The starting design was a nanobody directed at a methyl-accepting chemotaxis protein from Oceanospirillaceae, possibly a single domain of it. Residues are numbered sequentially along each chain.

Target sequence: MSQTLHQLAAQAAQLQQALAGAADSMEQYEYNLQGIQRCAEQISKCVRMVGNNRTAALSARDTRKIMDQLESATDELMELLSK

Starting nanobody: EVQLVESGGGLVQAGDSLRLSCTASGRTSSINLMAWFRQAPGKEREFVSVIRVLTGRTDYADSVRGRFSISADSAKNTVYLQMNSLKPEDTAVYYCAVSNEFPSSGISEEDVYDHWGQGTQVTVSS

A model of the two together, with the target as the first chain:
């Protein structure tokens, strides 16, 4: 009888710890998703700025800056996706 | 709009440690870079350190690498600068700065940063 109660208490404690771990994992997952969305928004912005080049000429310096921003946002996106 | 408040400055002895904090408030959801700059009397403001808040990647000026450590608490929109082994030449006003941009280079340039704090004085006596 008391051995069964000990086993149930141990299982309850293990479940509580597993649930806390799952909650922590879900918070990290949500944060990563927000970061993924922000990277994607930056990539889309950079692509649109380059696409508008036909109607508003970009200098070589401005084009280089946009491509730098695109590269960085892509690198950060790939890093977040690897989690 | 974003507001930045630095704290933790003070007067310390050479060799001591000091930790600065900077808390962002307002429209903080778009911040990608949080950085520290410093300006010594009679000198131009110079880059100290930066953290990319989404990935946690960091970079440092050569003069502080190995002695200073930048970290962030995204839940509090706060960046920290842990300054160890302080030298008299570290004496400066330390400014917090943030950017919404995603530069792969040029992160030490002031024009990358959109918002700046008022600064906190750090004085290191010999």
């Amino acid at each position: 009888m008391s051995q069964t109660l000990h086993q149930l208490a141990a299982q309850a404690a293990q479940l509580q710890q597993a649930l806390a771990g799952a909650a922590d994992s879900m918070e990290q997952y949500e944060y990563n998703l927000q970061g993924i969305q922000r990277c994607a928004e930056q990539i889309s912005k950079c692509v649109r700025m380059v696409g508008n080049n036909r109607t508003a000429a970009l200098s070589a310096r401005d084009t280089r800056k946009i491509m730098d921003q695109l590269e960085s946002a892509t690198d950060e996106l790939m890093e977040l996706l690897s989690k | 709009e974003v507001q930045l408040v630095e704290s933790g400055g003070g007067l310390v002895q050479a060799g001591d440690s000091l930790r600065l904090s900077c808390t962002a408030s307002g429209r903080t959801s778009s911040i990608n870079l949080m950085a520290w700059f410093r300006q010594a009397p009679g000198k131009e403001r110079e880059f100290v350190s930066v953290i990319r808040v989404l990935t946690g990647r960091t970079d440092y000026a050569d003069s502080v690498r190995g002695r200073f450590s930048i970290s962030a608490d995204s839940a509090k929109n706060t960046v920290y600068l842990q300054m160890n082994s302080l030298k008299p030449e570290d004496t400066a006003v330390y400014y917090c700065a943030v950017s919404n941009e995603f530069p792969s280079s040029g992160i030490s340039e002031e024009d990358v940063y959109d918002h700046w704090g008022q600064g906190t004085q750090v004085t290191v006596s010999s």

All structures and binding effects here are computational estimates that await experimental testing.

The binder lay against a helical surface. The backbone of its CDR1 hydrogen-bonded to target Arg38, while Arg52 and Arg57 of CDR2 formed salt bridges with target Glu76 and Glu79. In CDR3, Phe102 rested against target Gln42, Ala73 and Glu76, and its neighbours made polar contacts with Lys65, Asp68, Gln69 and Ser72. Each variant was made from, and compared with, the best design so far, called the reference.

N32D/L54S/P103Y was predicted to weaken the interaction, and gave no reliable pose. Binder Asn32 had grazed target Arg38 and Glu76, Leu54 had covered Gly35, and the Pro103 backbone had bonded to Ser72. Serine may have offered too little surface, or tyrosine too much bulk, but the edits could not be separated.

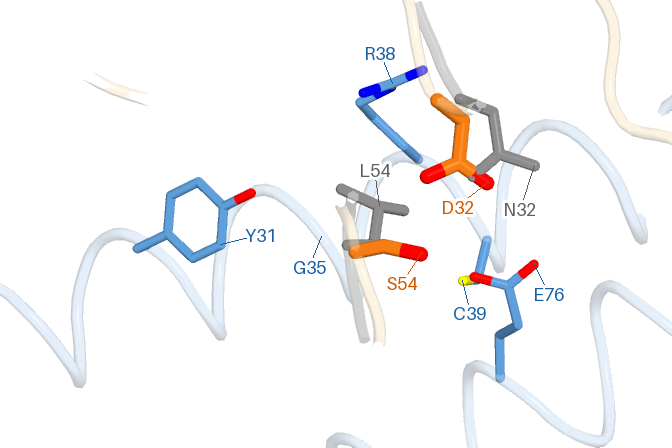
L54S and N32D overlaid on the reference pose near target Gly35, Arg38 and Glu76, with old side chains gray, new ones orange and target residues blue. In every panel, a dashed line is a polar contact in that particular model; some don't hold up in repeat predictions, and the text doesn't count them.

With E101S, computed binding held steady. This CDR3 glutamate had formed a salt bridge with target Lys65 and a hydrogen bond with Gln69, whereas serine only brushed Gln69. Those bonds apparently contributed little net benefit, as is common where water competes for polar groups. The reference was unchanged.

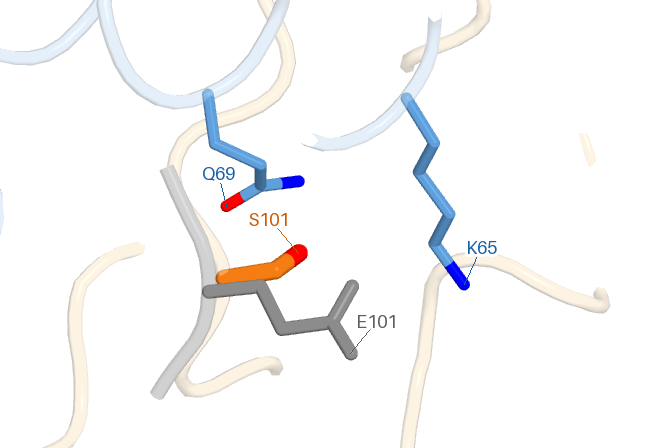
E101S beside target Lys65 and Gln69.

The binder bearing S104Y was expected to bind better than the reference. Serine had hydrogen-bonded to target Asp68 through both backbone and side chain; tyrosine instead lay against Lys65 and Gln69. Binder Asn32 gained a hydrogen bond to target Arg38, while Phe102 lost contacts with Ser72 and Glu76. The ring's broader surface may have outweighed these losses, and this variant became the reference.

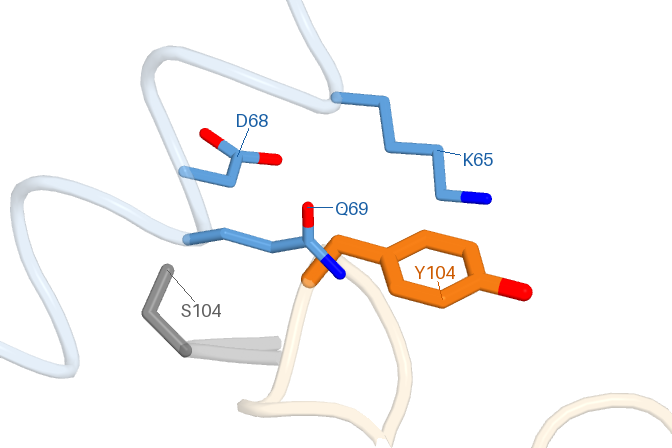
S104Y near target Lys65, Asp68 and Gln69, with the old binder overlaid on the new pose.

L54E/E101N/F102L strongly disfavoured modelled binding, leaving no dependable pose. Binder Leu54 had leaned on target Arg38, and Phe102 on Cys39, Gln42, Gln69 and Ala73. Since Glu101 had already proved replaceable by serine, the charge introduced at 54 and the ring removed at 102 were the likelier causes.

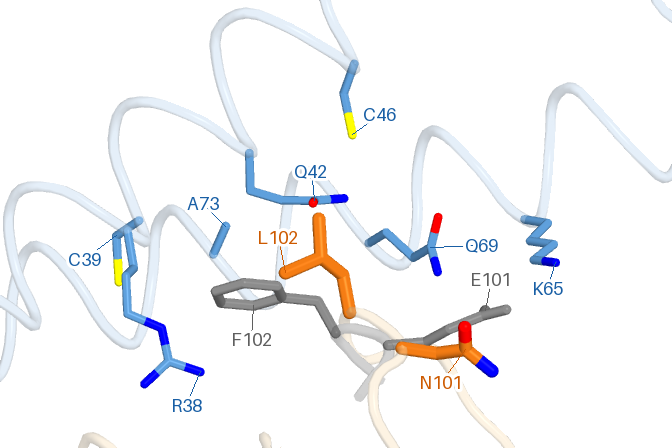
F102L and E101N overlaid on the reference pose near target Cys39, Gln42, Lys65, Gln69 and Ala73.

The predicted effect of S29K/V53L/Y104Q was a much weaker interaction, again without a credible pose. The variant gave up the ring that had met target Lys65 and Gln69. It also enlarged binder Ser29, whose backbone had bonded to target Arg38, and Val53, which had skimmed Tyr31. These contacts did not single out a cause.

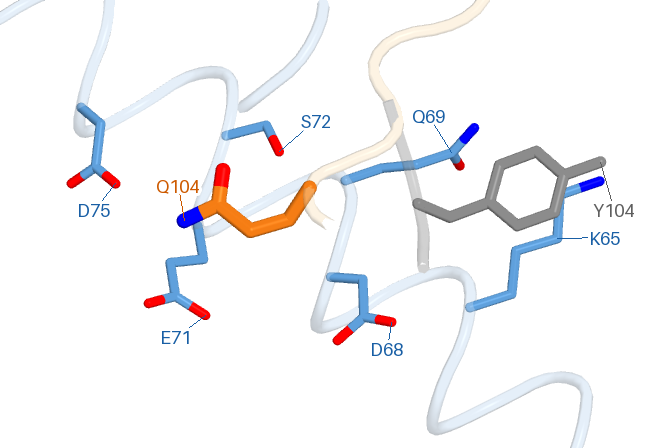
Y104Q overlaid on the reference pose near target Lys65, Asp68 and Gln69.

With L54F/Y104A/S105R, computed binding improved. In CDR2, Phe54 extended leucine's contact with target Arg38 across Tyr31, Gln34, Gly35 and Leu80; a glycine in a helix leaves room that a flat ring can fill. In CDR3, Arg105 kept serine's backbone bond to target Asp68 and added salt bridges with Asp68 and Glu71. Ala104 surrendered the tyrosine's contacts but bonded to Asp68 through its backbone. Elsewhere, binder Asn32 switched from target Arg38 to Glu76, and Glu101 lost its bridge to Lys65. Both the ring and the new charge plausibly helped, and all three edits were carried forward.

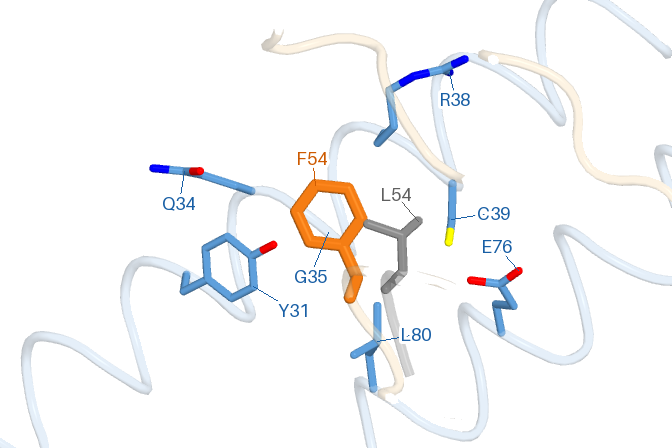
L54F among target Tyr31, Gln34, Gly35, Arg38 and Leu80.

The binder bearing N32I/R57S/R105A was expected to bind far worse than the reference. Ile32 could not repeat asparagine's hydrogen bond to target Glu76, Ser57 reduced the salt bridge with Glu79 to a hydrogen bond, and Ala105 made no stable contact. Several other hydrogen bonds to target Ser72 and Asp68 also disappeared. Removing two positive charges from opposite an acidic helix was the most plausible explanation.

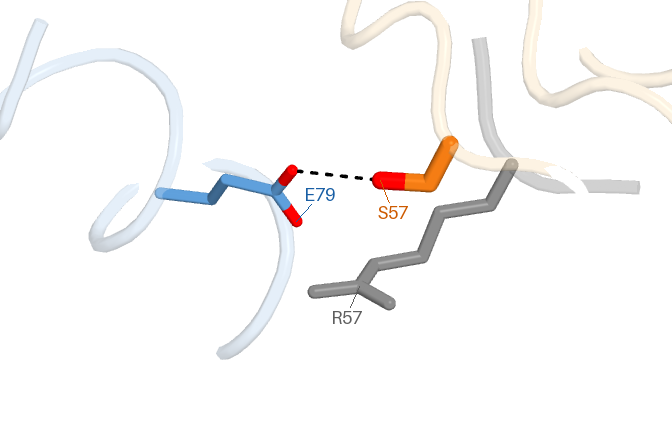
R57S beside target Glu79.

N32P/P103A favoured modelled binding and became the reference. Pro32 in CDR1 gave up the bond to target Glu76 and only grazed Arg38. Ala103 formed a backbone hydrogen bond with target Ser72, which the proline had merely brushed in the preceding design. Binder Glu101 moved from target Gln69 to Gln42 and Lys45, Arg52 settled against Glu76, and Phe54 drew away from Gln34 and Leu80. Because proline restricts the backbone, the pair may have stiffened CDR1 while letting CDR3 reseat.

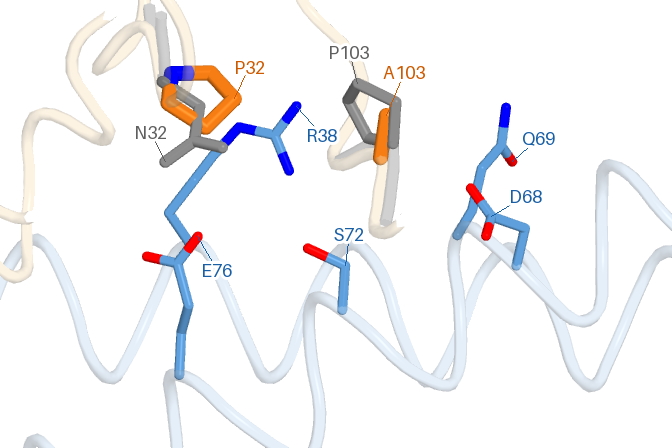
P103A and N32P near target Arg38, Ser72 and Glu76.

N100R/A103G was predicted to weaken the interaction, although both CDR3 positions kept their backbone bonds, to target Arg38 and Ser72 respectively, and binder Ser30 gained contact with Arg38. The contacts did not explain the decline. An arginine near the target's own arginine, or a more flexible loop, could have contributed.

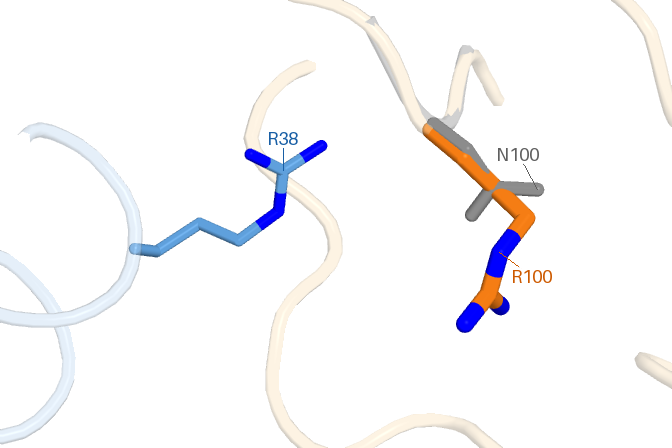
N100R beside target Arg38.

With S30T/V53P, computed binding stayed about level. Binder Thr30 exchanged a backbone bond to target Arg38 for contact with Gln34, and Pro53 lost the backbone bond to Tyr31, remaining just within reach of it. Neither bond appeared essential, but the edits were not retained.

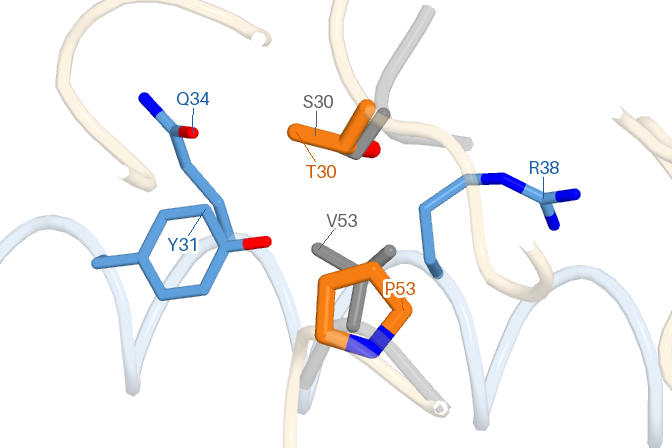
S30T and V53P near target Tyr31, Gln34 and Arg38.

The binder bearing S30Y/P32G was expected to bind much less well, and had no trustworthy pose. Both CDR1 positions had adjoined target Arg38. Since threonine had been accommodated at 30 without the backbone bond, the bulk of tyrosine or the freedom of glycine seemed a better explanation than loss of that bond.

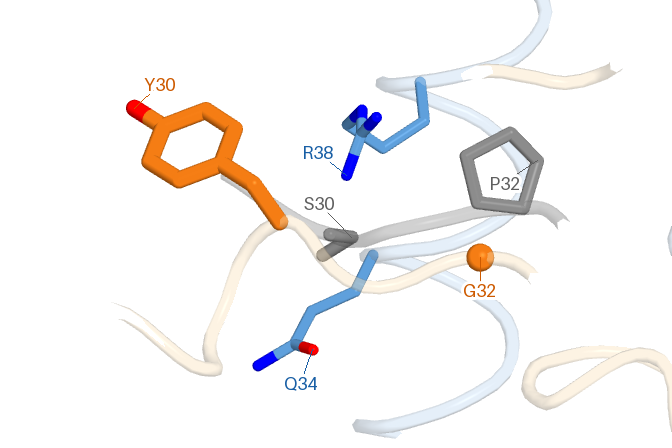
S30Y and P32G near target Gln34 and Arg38.

V53F/R105D strongly disfavoured modelled binding. Both positions kept their backbone bonds, to target Tyr31 and Asp68 respectively. However, binder Asp105 placed a negative charge beside target Asp68 and Glu71, where arginine had formed salt bridges. Repulsion was the natural inference, though a cost from Phe53 could not be excluded.

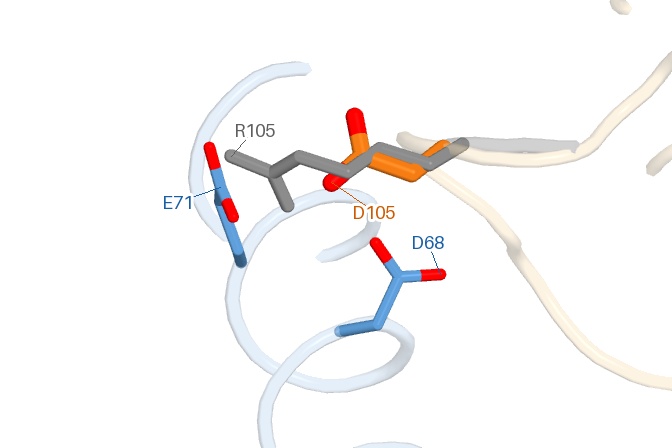
R105D beside target Asp68 and Glu71.

F102Y/A104P was predicted to weaken the interaction severely, and no convincing pose emerged. Binder Phe102 had nestled between two helices, against target Arg38, Cys39, Gln42, Ser72, Ala73 and Glu76, where an added hydroxyl might not fit. Ala104 had touched target Glu71 and Ser72 and bonded to Asp68 through its backbone, which proline, lacking an amide hydrogen, could disrupt.

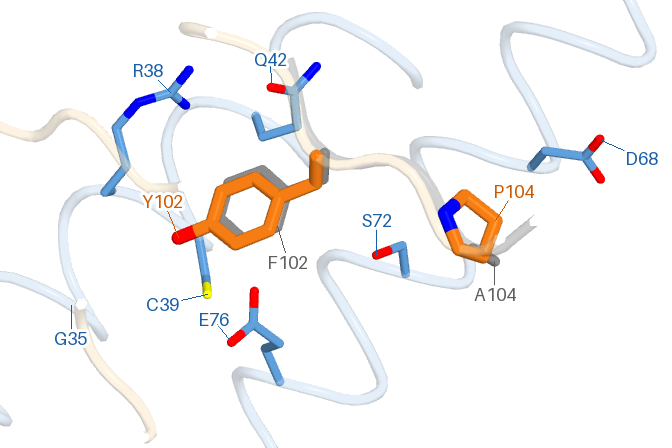
F102Y and A104P near target Cys39, Gln42, Asp68 and Ser72.

With T55R/F102N/R105N, computed binding deteriorated sharply and the pose became uncertain. Binder Thr55 had fitted against target Glu76, Glu79 and Leu80. Any attraction between the new arginine and those glutamates evidently failed to offset its bulk, the missing ring at 102 or the missing charge at 105.

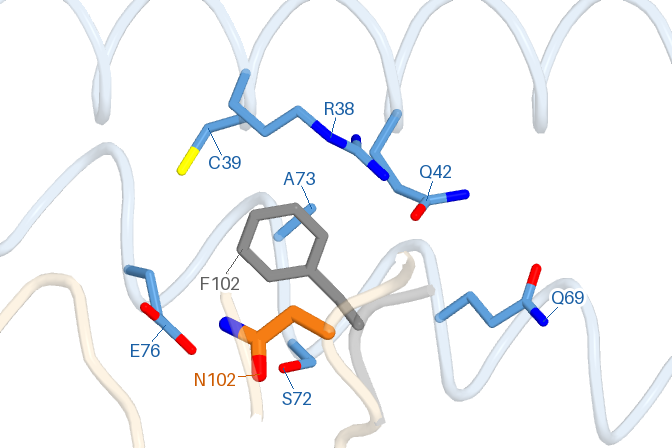
F102N overlaid on the reference pose near target Cys39, Gln42, Ala73 and Glu76.

The binder bearing V53M/F102D/A103Y was expected to bind far worse, and could not be placed reliably. Aspartate at 102 would have put a charge into the ring's site, close to target Glu76. Larger side chains also replaced binder Val53 and Ala103, whose backbones had bonded to target Tyr31 and Ser72, so crowding was another possibility.

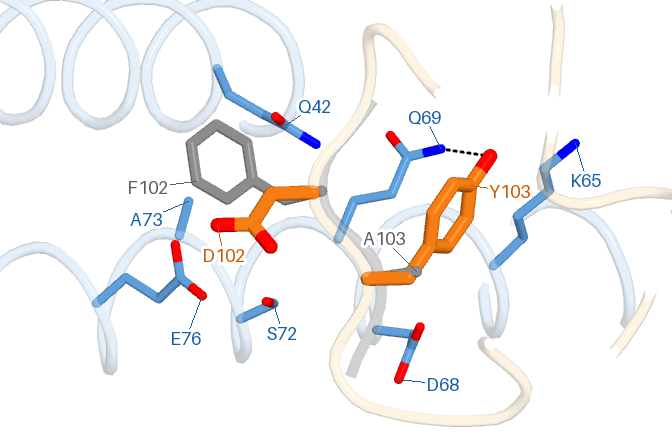
F102D and A103Y near target Gln42, Ser72, Ala73 and Glu76.

F54W/A104Y had a roughly neutral influence on modelled binding. Binder Trp54 added target Tyr31 and Gln34 to its contacts with Gly35 and Arg38, and Tyr104 kept alanine's contacts while reaching target Asp75. Both sites seemed to have room for larger rings, but the extra contact brought no evident gain, and the reference stood.

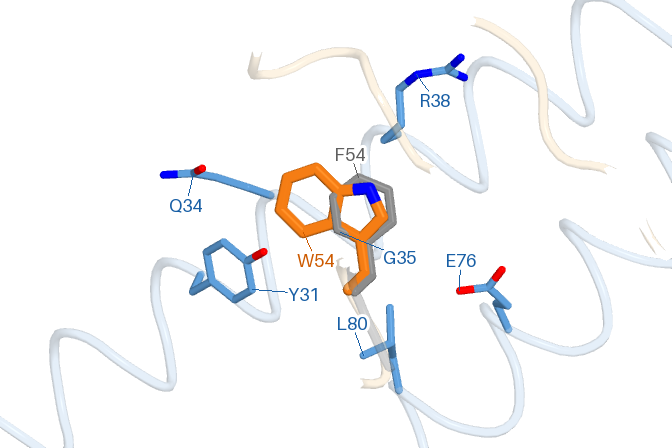
F54W among target Tyr31, Gln34, Gly35 and Arg38.

The best design overall therefore carried N32P/L54F/P103A/S104A/S105R. It was predicted to bind far better than the start, with moderate confidence in its interface.

Final nanobody: EVQLVESGGGLVQAGDSLRLSCTASGRTSSIPLMAWFRQAPGKEREFVSVIRVFTGRTDYADSVRGRFSISADSAKNTVYLQMNSLKPEDTAVYYCAVSNEFAARGISEEDVYDHWGQGTQVTVSS

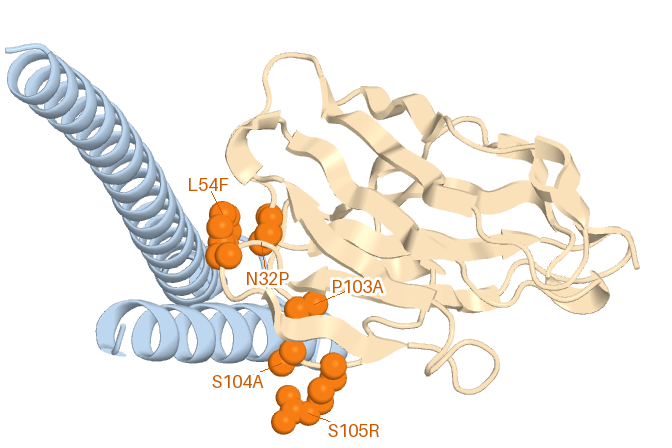
The final complex, with the target pale blue, the binder pale orange and side chains that differ from the start as orange spheres.

Taken together, the predictions favoured a binder with two aromatic contacts and positive charges facing the acidic helix. Phe102 sat between the helices near target Cys39 and Ala73, and every variant replacing it fared far worse, though always with other edits present. Position 54 suited phenylalanine or tryptophan over target Gly35 and Arg38. Binder Arg52, Arg57 and Arg105 paired with target Glu76, Glu79 and the Asp68–Glu71 pair, respectively.

Around these, the favoured design had proline at 32 and alanine at 103, with backbone hydrogen bonds to target Arg38, Asp68 and Ser72. Position 104 accepted alanine or tyrosine, and Glu101 was replaceable in the starting design. The predictions argued against removing or reversing the charge at 105 and, more tentatively because the edits were combined, against serine or glutamate at 54, bulky residues at 30, 53 or 103, glycine at 32 or 103, and proline at 104.